The target is a six-bladed beta-propeller from Enterococcus.

Target sequence: MSDFLIQEKPFGSSPKTIVKDHNGQPLYLLTGRLGDLGSRLTLYDMNGRSIAYIKKDRLAFVRRFEIYENDKKVGTMQHFLNWPNDFYYISQLHWMAHGNIYQHEYRVNHFTNQIMRMSKTRLMMGDHYQLQVNDDRNAAKCICIASVLDYWSYNRERSQPTYYNEVLDIT

Starting binder: DDFDFIFDGVGGSEETIDNLKELGELVKKLFSNGGLSEEIVKRIYELPPKLIEADDKAEEKLKEQ

This is the structural model for those sequences.
Amino acid sequence: MSDFLIQEKPFGSSPKTIVKDHNGQPLYLLTGRLGDLGSRLTLYDMNGRSIAYIKKDRLAFVRRFEIYENDKKVGTMQHFLNWPNDFYYISQLHWMAHGNIYQHEYRVNHFTNQIMRMSKTRLMMGDHYQLQVNDDRNAAKCICIASVLDYWSYNRERSQPTYYNEVLDIT
Amino acid sequence: DDFDFIFDGVGGSEETIDNLKELGELVKKLFSNGGLSEEIVKRIYELPPKLIEADDKAEEKLKEQ
């Protein structure tokens, strides 16, 4: 089990995010953008090697992201539920990510077994997400998943989600 | 009572809407029980494959047009 720290949107418009260990030492660099078809968010080790990435699968029909590790597709992440709680399903891995944007807490499970827990923490250099990854072999996949959760949470807080509320009004 | 679902399948079938509603209710139970129930999780896992299949079929029809 390993703990990772990801700084929540630091100082400007830079798309780069440093992933640190529990001591604050840099382990990975997360760079790039999600949003446009063909864009990707890539995880690099500190030697500059690309070890994993996540990208949007197609234009518009479902928020669907493909996860690659060592240049192989390892899963497809789809966002199904936005309110009152978030729910994502990750195909191929058969993981689910669920949580609450306003409480800044997400969990990733394989059935009842926890894979990762993501929570917000306050540090001297600003707000960070802490990732508790139960099996270090899943670290790269978990960091990619967390980056999608953080990215989408950030965009939702800055955007009005009116379109989604109007599409599925269930009374 | 109301749910905000992320499903962009135009003209979603009544079955797809029912599956999304069921998913929403099951996810609520995950949060209200303080832990993961094996029964709730098993039923949750039955729904995403159906929703994914429906979305894939809708996208295929759009590409054929």

All structures and binding outcomes here are computed, not measured.

## Variant 1: Lys28Asp

Problem. Consider Lys28Asp in the binder's first helix, where lysine rests against target Pro84. Does it raise, lower, or preserve predicted binding?

Solution. It roughly preserves it, so the starting design remains the running best. Aspartate only grazes target Asn85, suggesting that the lysine's contact contributes little.

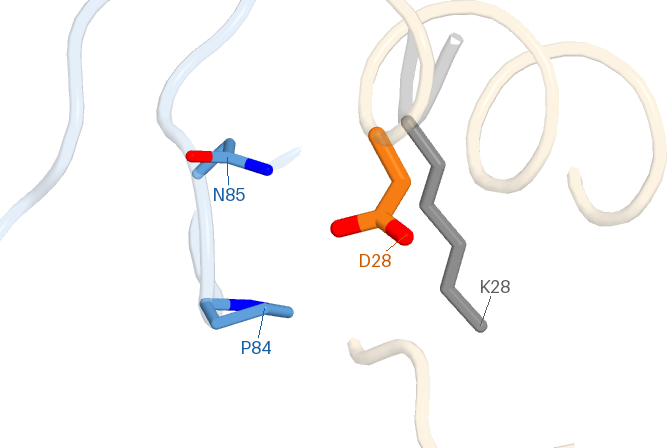
Lys28Asp near target Pro84 and Asn85, with the old side chain gray, the new one orange and target residues blue. These views use one predicted model apiece and draw its polar contacts as dashes; the text counts only contacts that most of the models share.

## Variant 2: Ile6Asp

Problem. Binder loop residue Ile6 touches target Arg63, His79, Phe80 and Asn82, and hydrogen-bonds to Phe80 backbone to backbone. Can Ile6Asp be regarded as beneficial?

Solution. No, it is predicted to be inconsequential and is not kept. Aspartate makes no steady contact, the pose shifts, and binder Asp4 loses its backbone bonds. A new salt bridge from binder Glu59 to target Arg64 may help compensate.

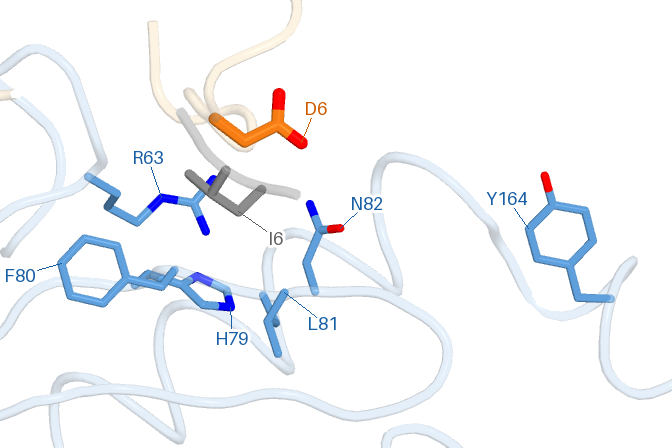
Ile6Asp near target Arg63, His79, Phe80 and Asn82.

## Variant 3: Leu36His

Problem. Leu36, between the binder's helices, lies against target Asn109 and Thr112. Does the Leu36His variant bind less well than the running best?

Solution. No, about as well in the prediction, and it is set aside. Histidine finds no lasting partner, so this loop contact seems dispensable.

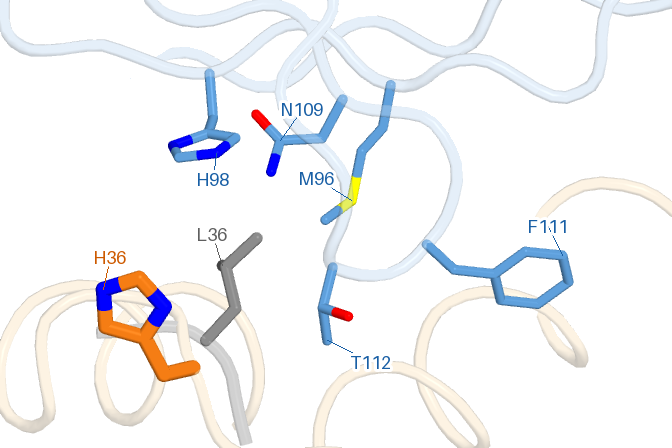
Leu36His near target Asn109 and Thr112.

## Variant 4: Asp55Asn

Problem. Consider Asp55Asn in the binder's second helix, where aspartate meets target Val62. Does it raise, lower, or preserve predicted binding?

Solution. It raises it, and this variant becomes the running best. Asparagine only brushes target Val62 and Arg64, so contacts do not explain the gain. A neutral amide may be easier to shield from water than a carboxylate.

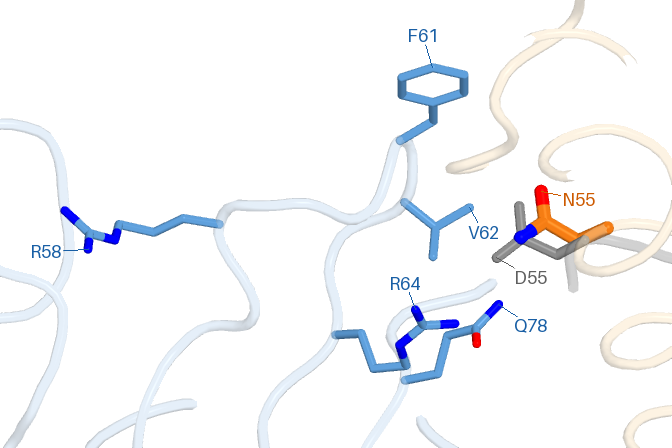
Asp55Asn near target Val62 and Arg64.

## Variant 5: Asp2Lys and Phe31Ile

Problem. Binder Asp2 skims target Trp83 and Pro84, while binder Phe31, in the first helix, covers target Asn85, His98, Gly99 and Asn100. Is Asp2Lys with Phe31Ile beneficial?

Solution. No, the pair is predicted to be inconsequential and is dropped. Lysine stays peripheral, and isoleucine retains only target Asn85 and Gly99. The aromatic ring appears not to be essential.

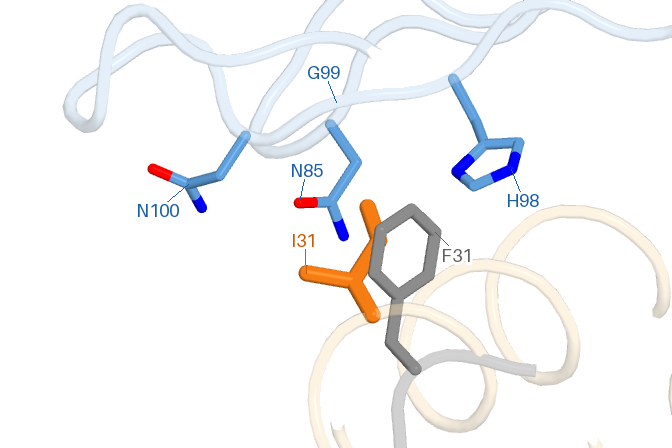
Phe31Ile near target Asn85, His98, Gly99 and Asn100.

## Variant 6: Asp2Ile and Leu30Ala

Problem. Binder Asp2 hardly reaches the target, while Leu30, in the first helix, leans on target His98. Does combining Asp2Ile and Leu30Ala give poorer binding than the running best?

Solution. Yes, predicted binding falls, and neither change stays. Isoleucine remains marginal, alanine has no steady contact, and binder Val41 loses target Met96. Lost packing at position 30 is a plausible cause, though neither change is isolated.

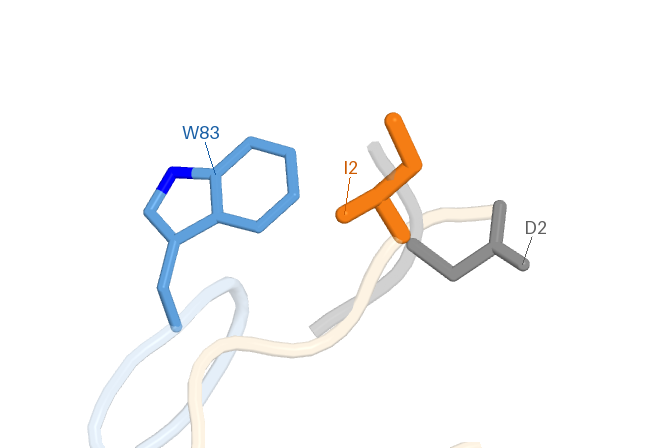
Asp2Ile near target Trp83.

## Variant 7: Leu23Phe

Problem. Consider Leu23Phe in the binder's first helix, where leucine nestles against target Phe80 and Phe87. Does it raise, lower, or preserve predicted binding?

Solution. It lowers it sharply and is discarded. Phenylalanine touches the same two rings, but binder Val27 loses target Asn85. The larger, rigid side chain probably fits this hydrophobic space poorly.

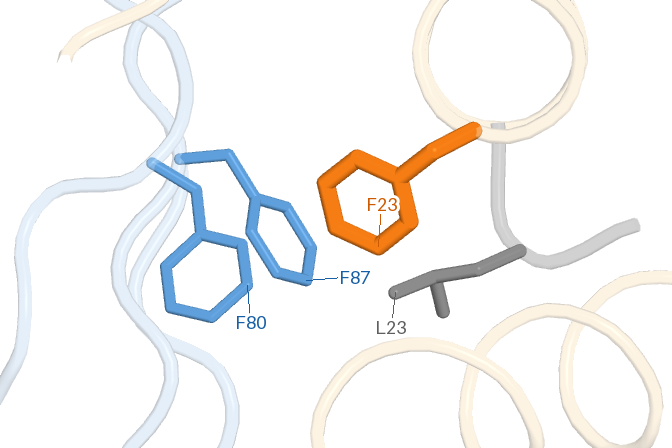
Leu23Phe near target Phe80 and Phe87.

## Variant 8: Lys42Phe

Problem. Lys42, in the binder's second helix, has no steady target contact. Can Lys42Phe be regarded as beneficial?

Solution. No, it is predicted to be detrimental and is not kept. The new ring packs against target Phe111, yet binding is modelled as weaker, which the contacts leave unexplained.

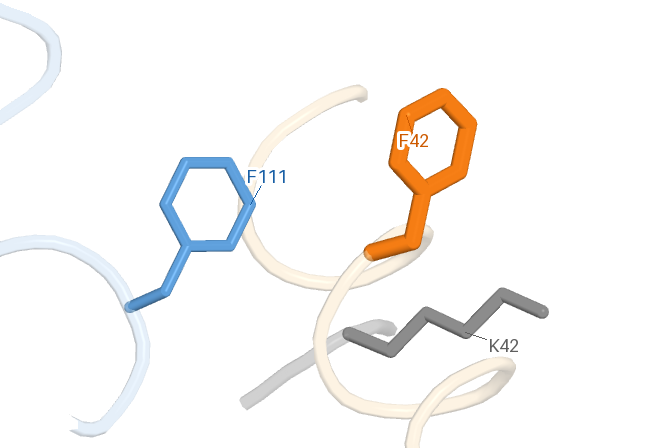
Lys42Phe near target Phe111.

## Variant 9: Leu23His and Leu30Val

Problem. Binder Leu23 contacts target Phe80 and Phe87, and binder Leu30 contacts target His98. Does the variant with Leu23His and Leu30Val bind less well than the running best?

Solution. Yes, far less well in the prediction, and it is discarded. No reliable pose emerges. A polar ring could be costly against two phenylalanines, but the shorter valine may share responsibility.

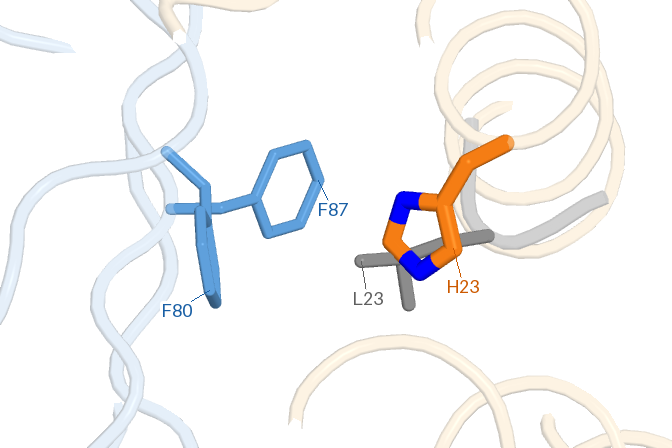
Leu23His near target Phe80 and Phe87.

## Variant 10: Lys63Arg

Problem. Consider Lys63Arg near the end of the binder's second helix, where lysine has no lasting target partner. Does it raise, lower, or preserve predicted binding?

Solution. It preserves it and is not adopted. Arginine hydrogen-bonds to the backbone of target Leu59, but at this edge the bond may merely replace one to water.

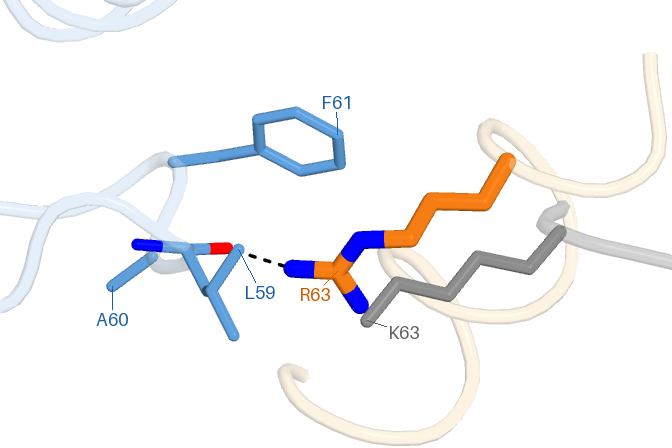
Lys63Arg near target Leu59, Ala60 and Phe61.

## Variant 11: Val27Lys

Problem. Val27, in the binder's first helix, sits against target Leu81, Asn85 and Phe87. Can Val27Lys be regarded as beneficial?

Solution. No, it is predicted to be strongly detrimental and is dropped. Lysine hydrogen-bonds to the backbone of target Asn85 but loses Phe87. The pose shifts, and binder Asp4 loses its bonds to target Asn82. A long, charged side chain likely disrupts this nonpolar patch.

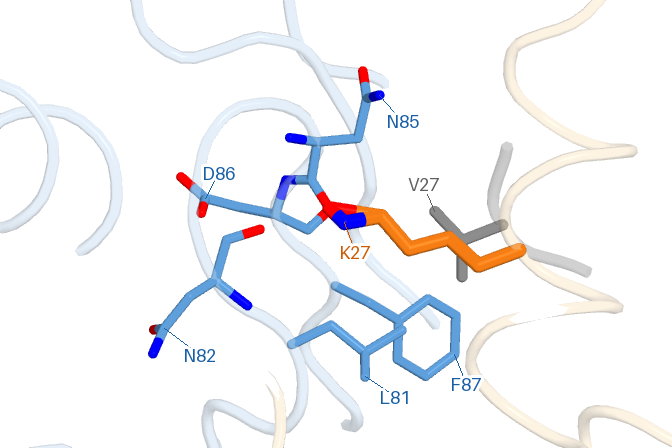
Val27Lys near target Leu81, Asn85 and Phe87.

## Variant 12: Leu23Ile

Problem. Binder Leu23 rests on target Phe80 and Phe87. Does the Leu23Ile variant bind less well than the running best?

Solution. No, about as well by prediction, and leucine stays. Isoleucine keeps both contacts. Alongside the phenylalanine and histidine variants, this suggests a preference for aliphatic side chains of leucine's size.

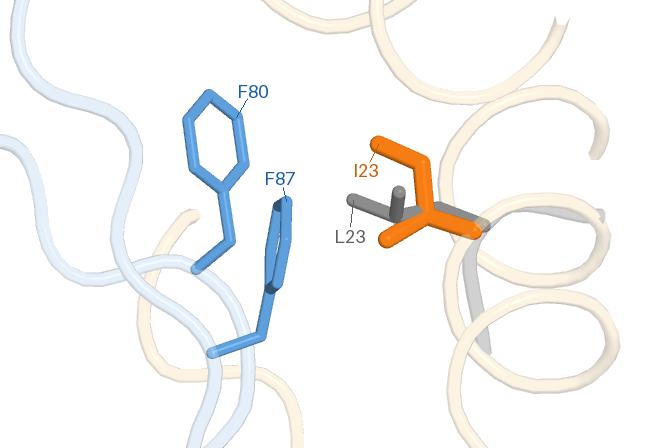
Leu23Ile near target Phe80 and Phe87.

## Variant 13: Phe5Pro and Glu59Gln

Problem. Binder loop residue Phe5 touches target Leu81. Glu59, in the second helix, packs against target Phe61 and hydrogen-bonds to its backbone. Does Phe5Pro with Glu59Gln raise, lower, or preserve predicted binding?

Solution. The pair lowers it and is set aside. Proline contacts target Arg63 and His79 instead, binder Asp4 loses a bond to target Asn82, and glutamine keeps the packing without the hydrogen bond. Either a distorted loop or the missing Phe61 bond could be responsible.

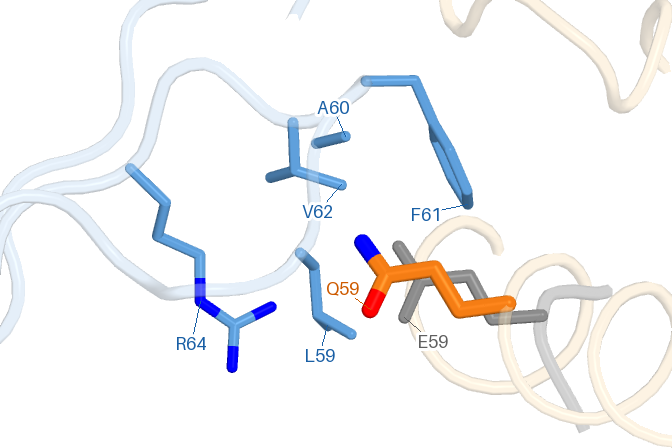
Glu59Gln near target Phe61.

## Variant 14: Leu62Phe

Problem. Leu62, late in the binder's second helix, lies against target Phe61. Can Leu62Phe be regarded as beneficial?

Solution. No, it is predicted to be inconsequential and is not adopted. Phenylalanine keeps the same partner, so either hydrophobic side chain seems adequate.

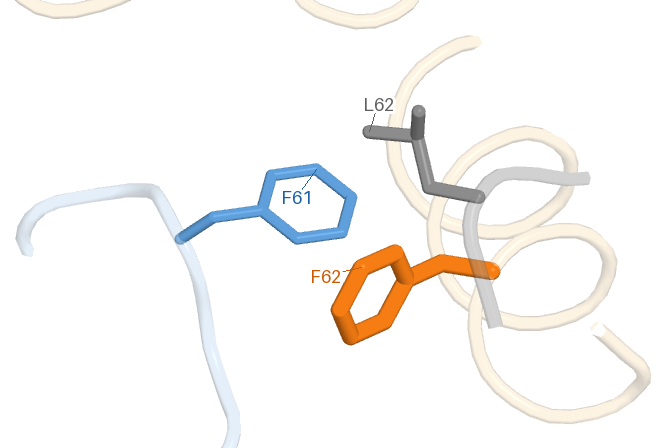
Leu62Phe near target Phe61.

## Variant 15: Phe31Ile and Pro48Ala

Problem. Binder Phe31 covers target Asn85, His98, Gly99 and Asn100, while Pro48, in the second helix, meets target Phe80 and Tyr89. Does the variant with Phe31Ile and Pro48Ala bind less well than the running best?

Solution. No, it is predicted to bind better and becomes the running best. Isoleucine retains target Asn85 and Gly99, and alanine keeps both of proline's partners. Binder Phe7 gains a backbone bond to target Phe80, and binder Pro49 reaches target Tyr89, though both also occur in variant 12 without benefit. Alanine may relax the helix, but it is never tested alone, so credit belongs to the pair.

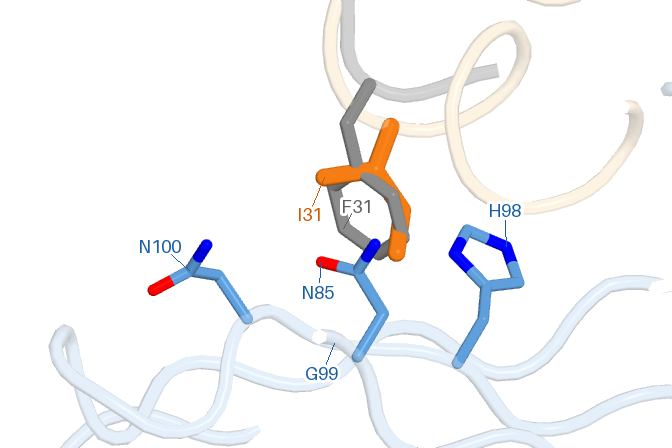
Phe31Ile near target Asn85, His98, Gly99 and Asn100.

## Variant 16: Ile6Asp

Problem. Consider Ile6Asp on the new running best, where binder Ile6 touches target Arg63, His79 and Asn82 and bonds to the Phe80 backbone. Does it raise, lower, or preserve predicted binding?

Solution. It lowers it and is discarded. As in variant 2, aspartate loses contact, the pose shifts, and binder Asp4 loses its backbone bonds to target Asn82 and Trp83. This time no new salt bridge appears, so the cost may depend on what the rest of the binder can recover.

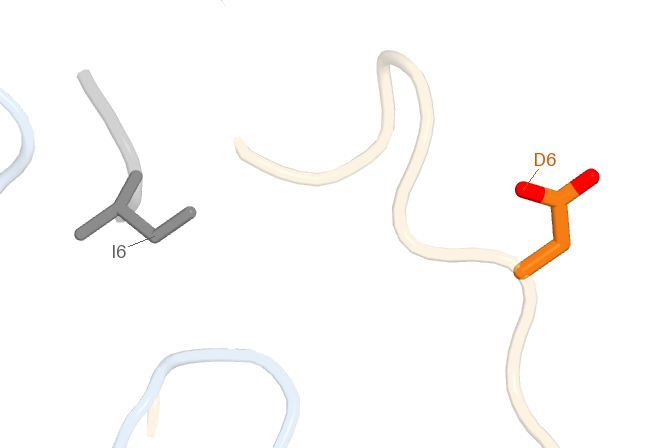
Ile6Asp, with the old binder overlaid on the new pose and no target residue close enough to draw.

## What the target wants

The best design overall is variant 15, carrying Asp55Asn, Phe31Ile and Pro48Ala. It is predicted to bind better than the start, with a confidently modelled interface.

Final binder: DDFDFIFDGVGGSEETIDNLKELGELVKKLISNGGLSEEIVKRIYELAPKLIEANDKAEEKLKEQ

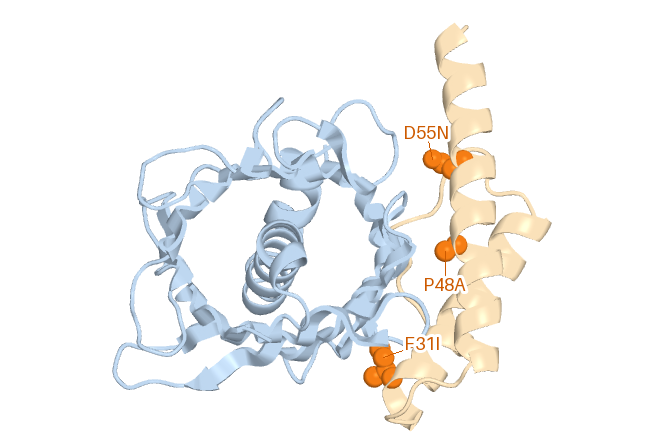
The final complex, with the target pale blue, the binder pale orange and changed side chains as orange spheres.

The predictions favor close aliphatic packing on target Phe80, Leu81 and Phe87, with leucine or isoleucine at binder position 23 and a compact nonpolar residue such as valine at 27. They support keeping binder Leu30 and Ile6, the latter in a loop that pairs with the backbone of target Phe80, Asn82 and Trp83. They also favor asparagine at binder position 55, and isoleucine at 31 together with alanine at 48.

Binder Tyr45 hydrogen-bonds to the backbone of target His94, Asn109 and Phe111, and binder Asp56 forms a salt bridge with target Arg64, but neither is tested by a change. Binder positions 28, 36, 62 and 63 tolerate the substitutions tried.

The predictions argue against a ring at binder position 23, lysine at 27, phenylalanine at 42 and, in the final design, aspartate at 6. Extra contacts at the edges bring no predicted gain on their own.